Scientist: A phenylalanine on a helix stands out at the site on our target, Large polyvalent protein associated domain-containing protein. The binder is a nanobody, numbered sequentially along its chain.

Target sequence: MERYTYEITFTRLDGQPDEIQQHTSEELARECFRLFDEPDSAEMYSKIEFSRHDWETGMDEILETMTF

Starting nanobody: EVQLLESGGGLVQAGDSLRLSCAASGRILLILVLGWFRQAPGKEREFVAAIATLTDDTYYADSVKGRFTISRDNAKNTVYLQMNSLKPEDTAIYYCAASLNNLGGLILPESNYNYWGQGTQVTVSS

Co-folded model of the target and the binder:
């Protein structure tokens, strides 16, 4: 059972619900997060947030954020 | 939004090969897993194969191991299912599906797939 999961949360400009990716690997999640540092993201999202969920404590920690 | 479109289905004889394609469009960078499911008449939809988009790790149902191969094109927007040594029991509608979850080393349950294609019919006659 994994202690941590890593989420990338996409806040949409069109007011639709957030899109959320879930990963078990911090390294792959960070690599994926950085792929969205490109001009098309600003046309679709106001924010993309990379966070870690700790299943032992129930706490979330924001690791990085892109705002547009 | 992600859209998935399957193609390549048809009628073949037992022992033949067939390759299915699934073209993904839209925000494909969101996709972490691409998979194939199939549903035979009167049965529940079952997992066939999947590929993780960041690592190209592949996963297969026991019933197709050694006969089917999942792969992606160089542009990473199309996934293929190469089906060799086809049997009548492979007859089904085959669905392409995409997930925003990559839970490392696990075959994702059907409920974890966020986007689905319309399906393509594969019929294998004896």
């Amino acid at each position: 059972m994994e202690r941590y999961t890593y989420e990338i949360t996409f806040t949409r400009l069109d007011g639709q619900p957030d899109e959320i990716q879930q990963h078990t690997s911090e390294e792959l999640a960070r690599e994926c997060f950085r792929l969205f540092d490109e001009p098309d993201s600003a046309e679709m999202y106001s924010k993309i947030e990379f966070s870690r969920h700790d299943w032992e404590t129930g706490m979330d920690e924001i690791l990085e954020t892109m705002t547009f | 939004e992600v859209q998935l479109l399957e193609s390549g289905g048809g009628l073949v004889q037992a022992g033949d090969s067939l390759r299915l394609s699934c073209a993904a469009s839209g925000r494909i960078l969101l996709i972490l897993v691409l998979g194939w499911f199939r549903q035979a008449p009167g049965k529940e939809r079952e997992f066939v194969a999947a590929i993780a988009t960041l690592t190209d790790d592949t996963y297969y149902a026991d019933s197709v191991k050694g006969r089917f191969t999942i792969s992606r094109d160089n542009a990473k927007n199309t996934v293929y299912l190469q089906m060799n040594s086809l049997k009548p029991e492979d007859t089904a509608i085959y669905y392409c599906a995409a997930s925003l979850n990559n839970l490392g080393g696990l075959i994702l349950p059907e409920s974890n797939y966020n986007y689905w294609g319309q399906g393509t019919q594969v019929t294998v006659s004896s």

How do they meet?

Colleague: That phenylalanine, target F36, lies against R27, L29 and L30 of the binder's CDR1. CDR2 touches target L28, while CDR3 pairs its backbone with target Q22 and T24 along a strand and the following loop. Every structure, gain, loss and neutral result here is computed rather than measured.

Scientist: What does the binder replacement L32T do in CDR1?

Colleague: It is predicted to be deleterious against the starting design, our reference until something improves on it. Leucine rests on target Q21 and H23, which the shorter threonine only grazes. Contacts appear elsewhere, but binder L100 loses its backbone pairing with target Q22.

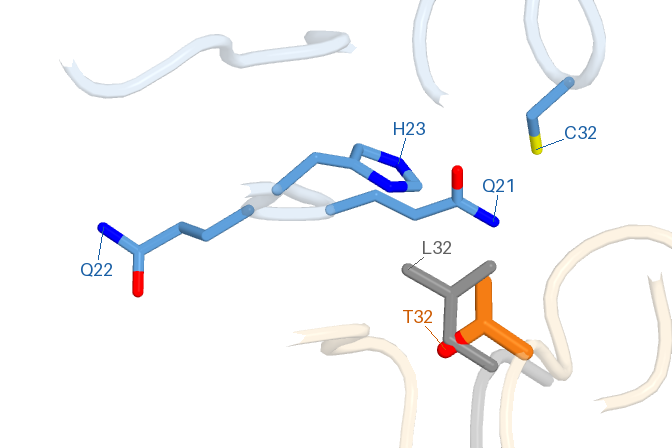
L32T near target Q21, H23 and C32, with the old side chain gray, the new one orange and target residues blue. Only one of the repeated predictions is pictured each time, with dashes for its possible hydrogen bonds; the text follows the consensus of the predictions, so the two can differ.

Scientist: And L30M, in the same loop?

Colleague: This too is predicted to be deleterious. Methionine keeps leucine's packing against target F10 and F36 and its backbone hydrogen bond to Q21, and also reaches E19. The contacts don't explain the loss.

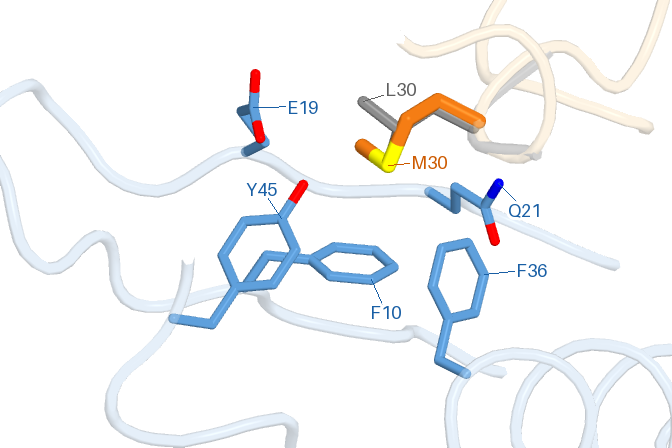
L30M beside target F10, E19, Q21 and F36.

Scientist: What about L29W next door?

Colleague: That is predicted to be beneficial, and it becomes the reference. Leucine touches only target F36, whereas tryptophan also covers M44 and hydrogen-bonds to Y45. A broad ring with an NH donor plausibly suits this greasy patch with its polar edge. Binder R27 meanwhile leaves target M44 and forms a salt bridge with E19, near R12.

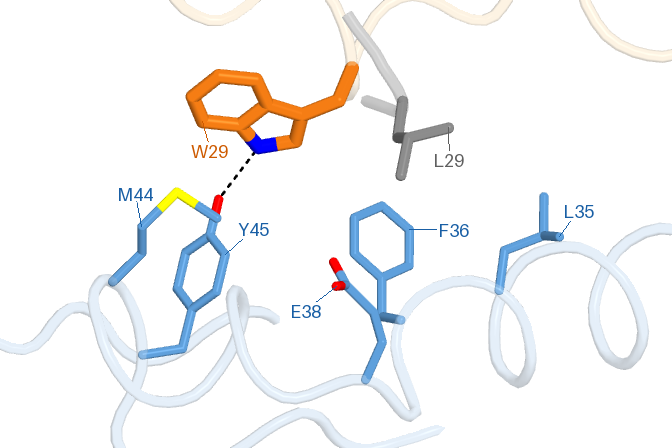
L29W with target F36, M44 and Y45.

Scientist: How does R27Y+N102F fare, spanning CDR1 and CDR3?

Colleague: The pair is predicted to be deleterious. Tyrosine lies against target R12 and Y45 but gives up arginine's salt bridge to E19 and hydrogen bond to Y45. Phenylalanine keeps the backbone pairing at 102 and adds contact with target L28. The lost polar contacts may matter, but neither replacement is tested alone.

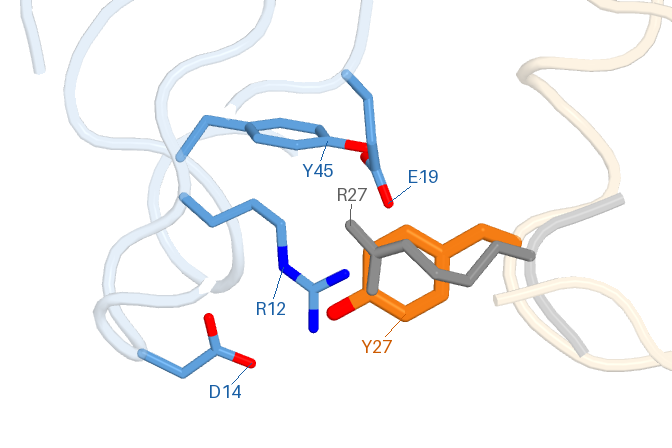
R27Y among target R12, E19 and Y45.

Scientist: What happens with L54S in CDR2?

Colleague: Serine is predicted to be deleterious. Leucine leans on C32 in a target helix, while the small, polar serine scarcely reaches C32 or L28, probably leaving nonpolar surface uncovered.

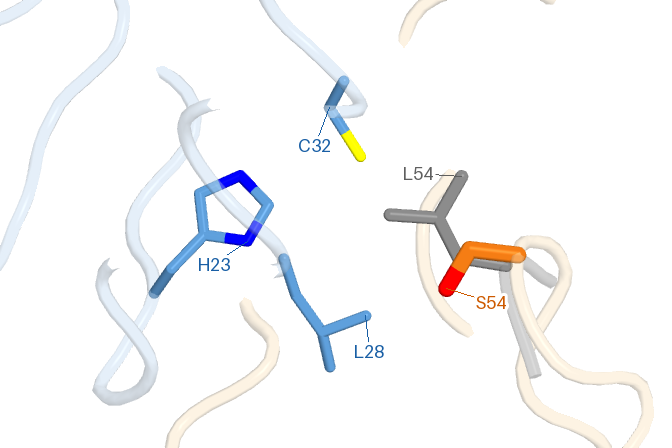
L54S near target H23, L28 and C32.

Scientist: And L30P in CDR1?

Colleague: It is predicted to be strongly deleterious. In the current reference, L30 sits against target F10 and E19, with its backbone hydrogen-bonded to Q21. Proline restricts the backbone and lacks an amide hydrogen, so it may disrupt this arrangement, though no reliable pose emerges to confirm that.

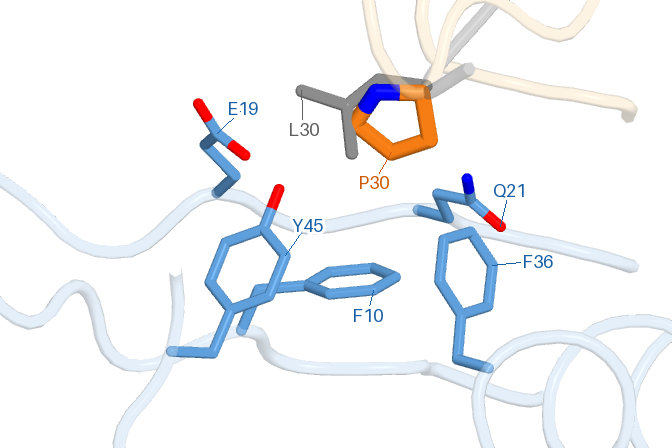
L30P with target F10, E19 and Q21.

Scientist: What does L30I do there?

Colleague: Isoleucine is predicted to be neutral, so the reference keeps leucine. Contact with target E19 and the backbone bond to Q21 survive, while packing against F10 drops out. An aliphatic side chain of the same size seems acceptable.

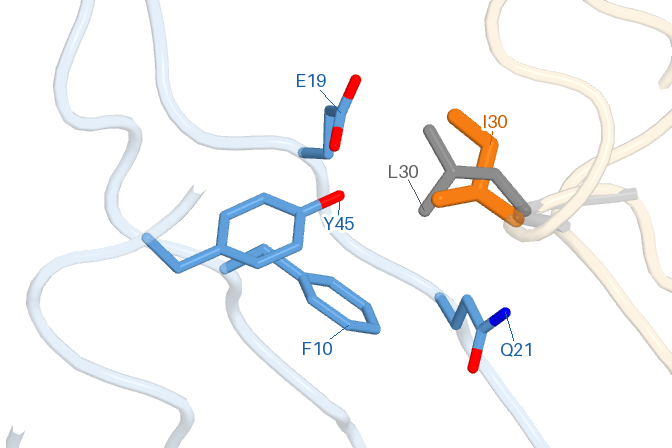
L30I beside target F10, E19 and Q21.

Scientist: How about L100W in CDR3?

Colleague: That replacement is predicted to be deleterious. Tryptophan meets target E19, but leucine's backbone pairing with Q22 disappears. The bulky ring may pull the loop away from the strand.

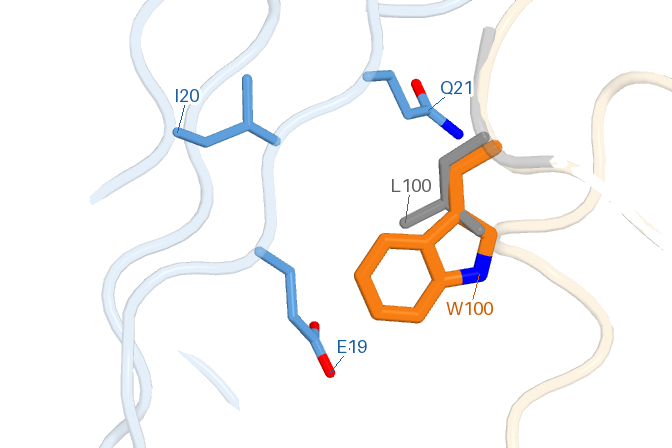
L100W alongside target E19, I20 and Q21.

Scientist: Back in CDR1, what comes of L30F?

Colleague: It is predicted to be severely deleterious. The complex is too uncertain to read contacts from, but a rigid aromatic ring may not fit where leucine meets target F10 and E19.

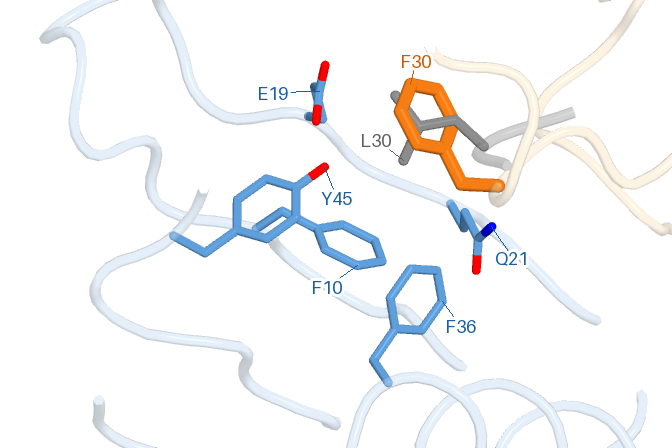
L30F among target F10, E19, Q21 and F36.

Scientist: And L32F?

Colleague: Phenylalanine here is also predicted to be strongly deleterious, with no dependable placement of the binder. Since the smaller threonine loses ground as well, the surface at target Q21 and H23 seems to prefer leucine's size and shape.

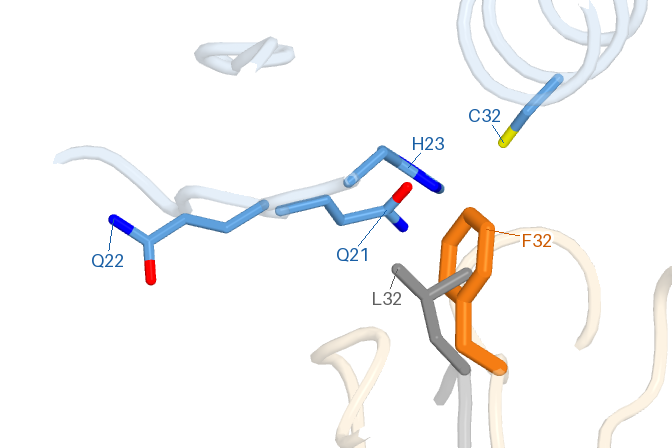
L32F near target Q21, H23 and C32.

Scientist: What about L30N?

Colleague: It is predicted to be deleterious by a wide margin, again without a trustworthy pose. Asparagine is about leucine's size but polar, suggesting that the spot beside target F10 needs hydrophobic character as well as fit.

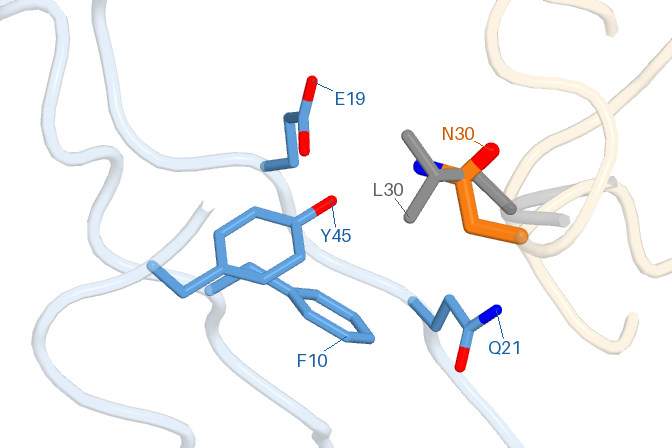
L30N laid onto the earlier design's pose, with target F10, E19 and Q21.

Scientist: How does the trial of N102H+S111G in CDR3 turn out?

Colleague: The combination is predicted to be beneficial, and both join W29 in the reference. Histidine keeps asparagine's backbone bonds to target Q22 and T24, and position 111 makes no lasting target contact before or after. The contacts don't account for the gain, and neither replacement can be credited alone.

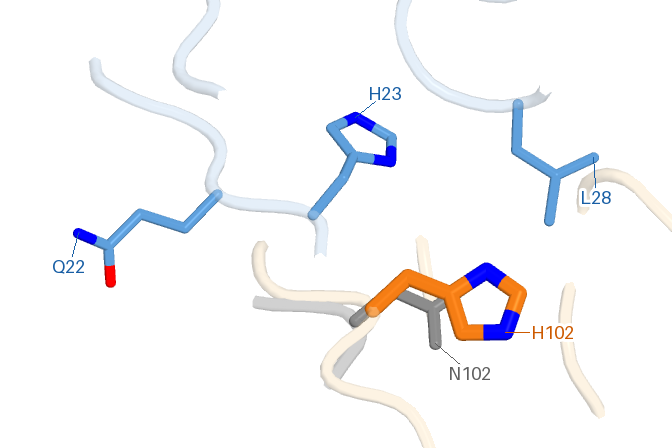
N102H with target Q22, H23 and L28.

Scientist: What is the effect of R27L+L100R?

Colleague: Together they are predicted to be strongly deleterious. Leucine at 27 loses the salt bridge to target E19 and the hydrogen bond to Y45. Arginine at 100 bonds to the backbone of target I20, but pairing with Q22 goes. Binder W29 gains a backbone bond to target Q21, while binder E1 loses a salt bridge to target R12. Either replacement, or both, could be responsible.

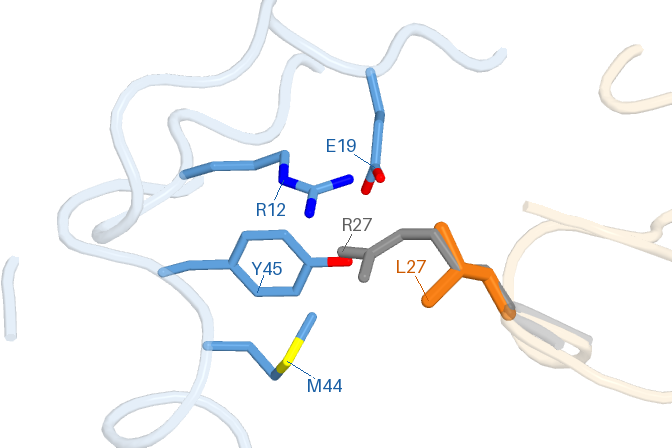
R27L near target R12, E19, M44 and Y45.

Scientist: And W29L, restoring the starting residue?

Colleague: The reversal is predicted to be deleterious. Leucine retains target F36 but loses M44 and the hydrogen bond to Y45, and binder R27 shifts its packing from target R12 and E19 back to M44. This supports tryptophan's value in the newer reference too.

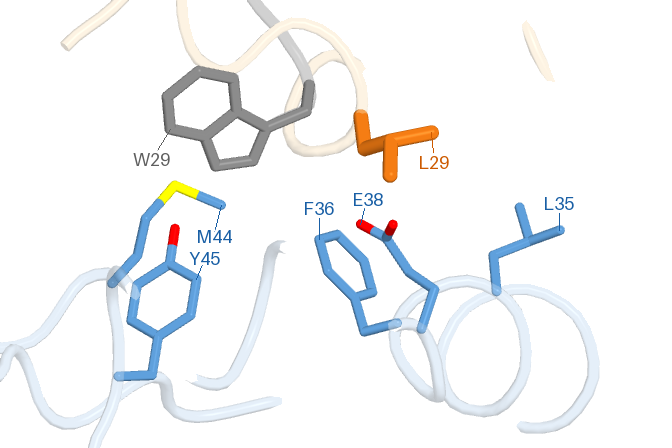
W29L beside target F36, M44 and Y45.

Scientist: What does W29Y give?

Colleague: Tyrosine is predicted to be highly deleterious. Like tryptophan, it touches target F36 and M44 and hydrogen-bonds to Y45, and it even packs against Y45. Those contacts leave the large drop unexplained.

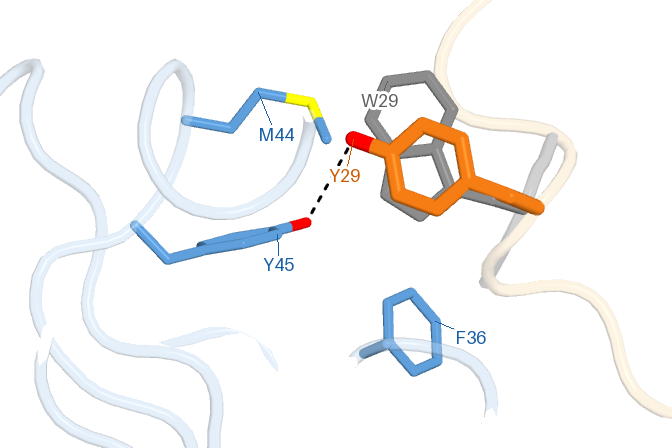
W29Y with target F36, M44 and Y45.

Scientist: And G104T in CDR3?

Colleague: It is predicted to be beneficial and enters the reference. Threonine preserves glycine's backbone hydrogen bond to target T24 and adds packing against L28, plausibly through its methyl group. That appears to outweigh losing the salt bridge between binder E1 and target R12.

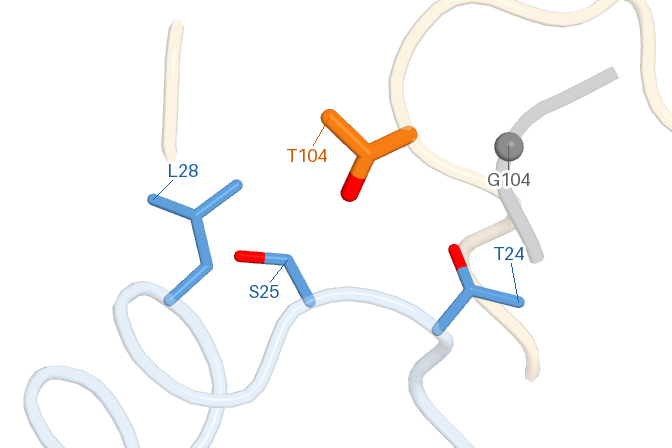
G104T near target T24, S25 and L28.

Scientist: Which design comes out best overall?

Colleague: The one carrying L29W+N102H+G104T+S111G. That set is predicted to be strongly beneficial relative to the start, and its interface is modelled with confidence.

Final nanobody: EVQLLESGGGLVQAGDSLRLSCAASGRIWLILVLGWFRQAPGKEREFVAAIATLTDDTYYADSVKGRFTISRDNAKNTVYLQMNSLKPEDTAIYYCAASLNHLTGLILPEGNYNYWGQGTQVTVSS

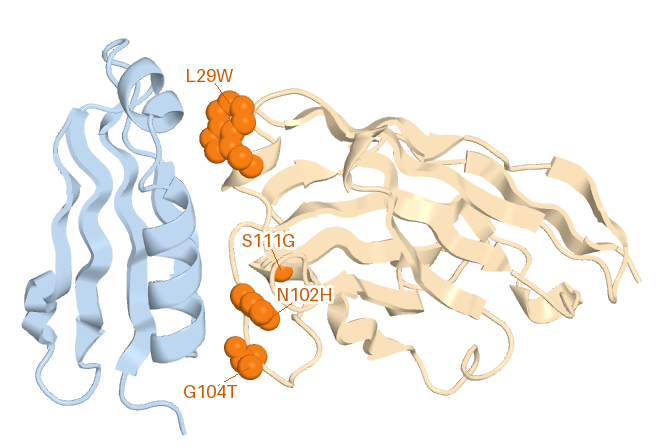
The final complex, with the target pale blue, the binder pale orange and side chains that differ from the start as orange spheres.

Scientist: So what does this target want from a binder?

Colleague: In CDR1, the predictions favor tryptophan at 29, spanning target F36 and M44 and bonding to Y45, over either leucine or tyrosine. They favor leucine or isoleucine at 30 and leucine at 32. Arginine at 27 looks worth keeping for target E19 and Y45, though it is only replaced in paired trials.

In CDR2, they favor leucine at 54 against target C32. In CDR3, they favor intact backbone pairing from 100 and 102 to the target's Q22 to T24 stretch, with leucine at 100, and threonine at 104 to reach target L28. Histidine at 102 and glycine at 111 are supported only as a pair.

They argue against phenylalanine at 30 or 32, proline, asparagine or methionine at 30, small polar side chains at 32 or 54, and tryptophan at 100.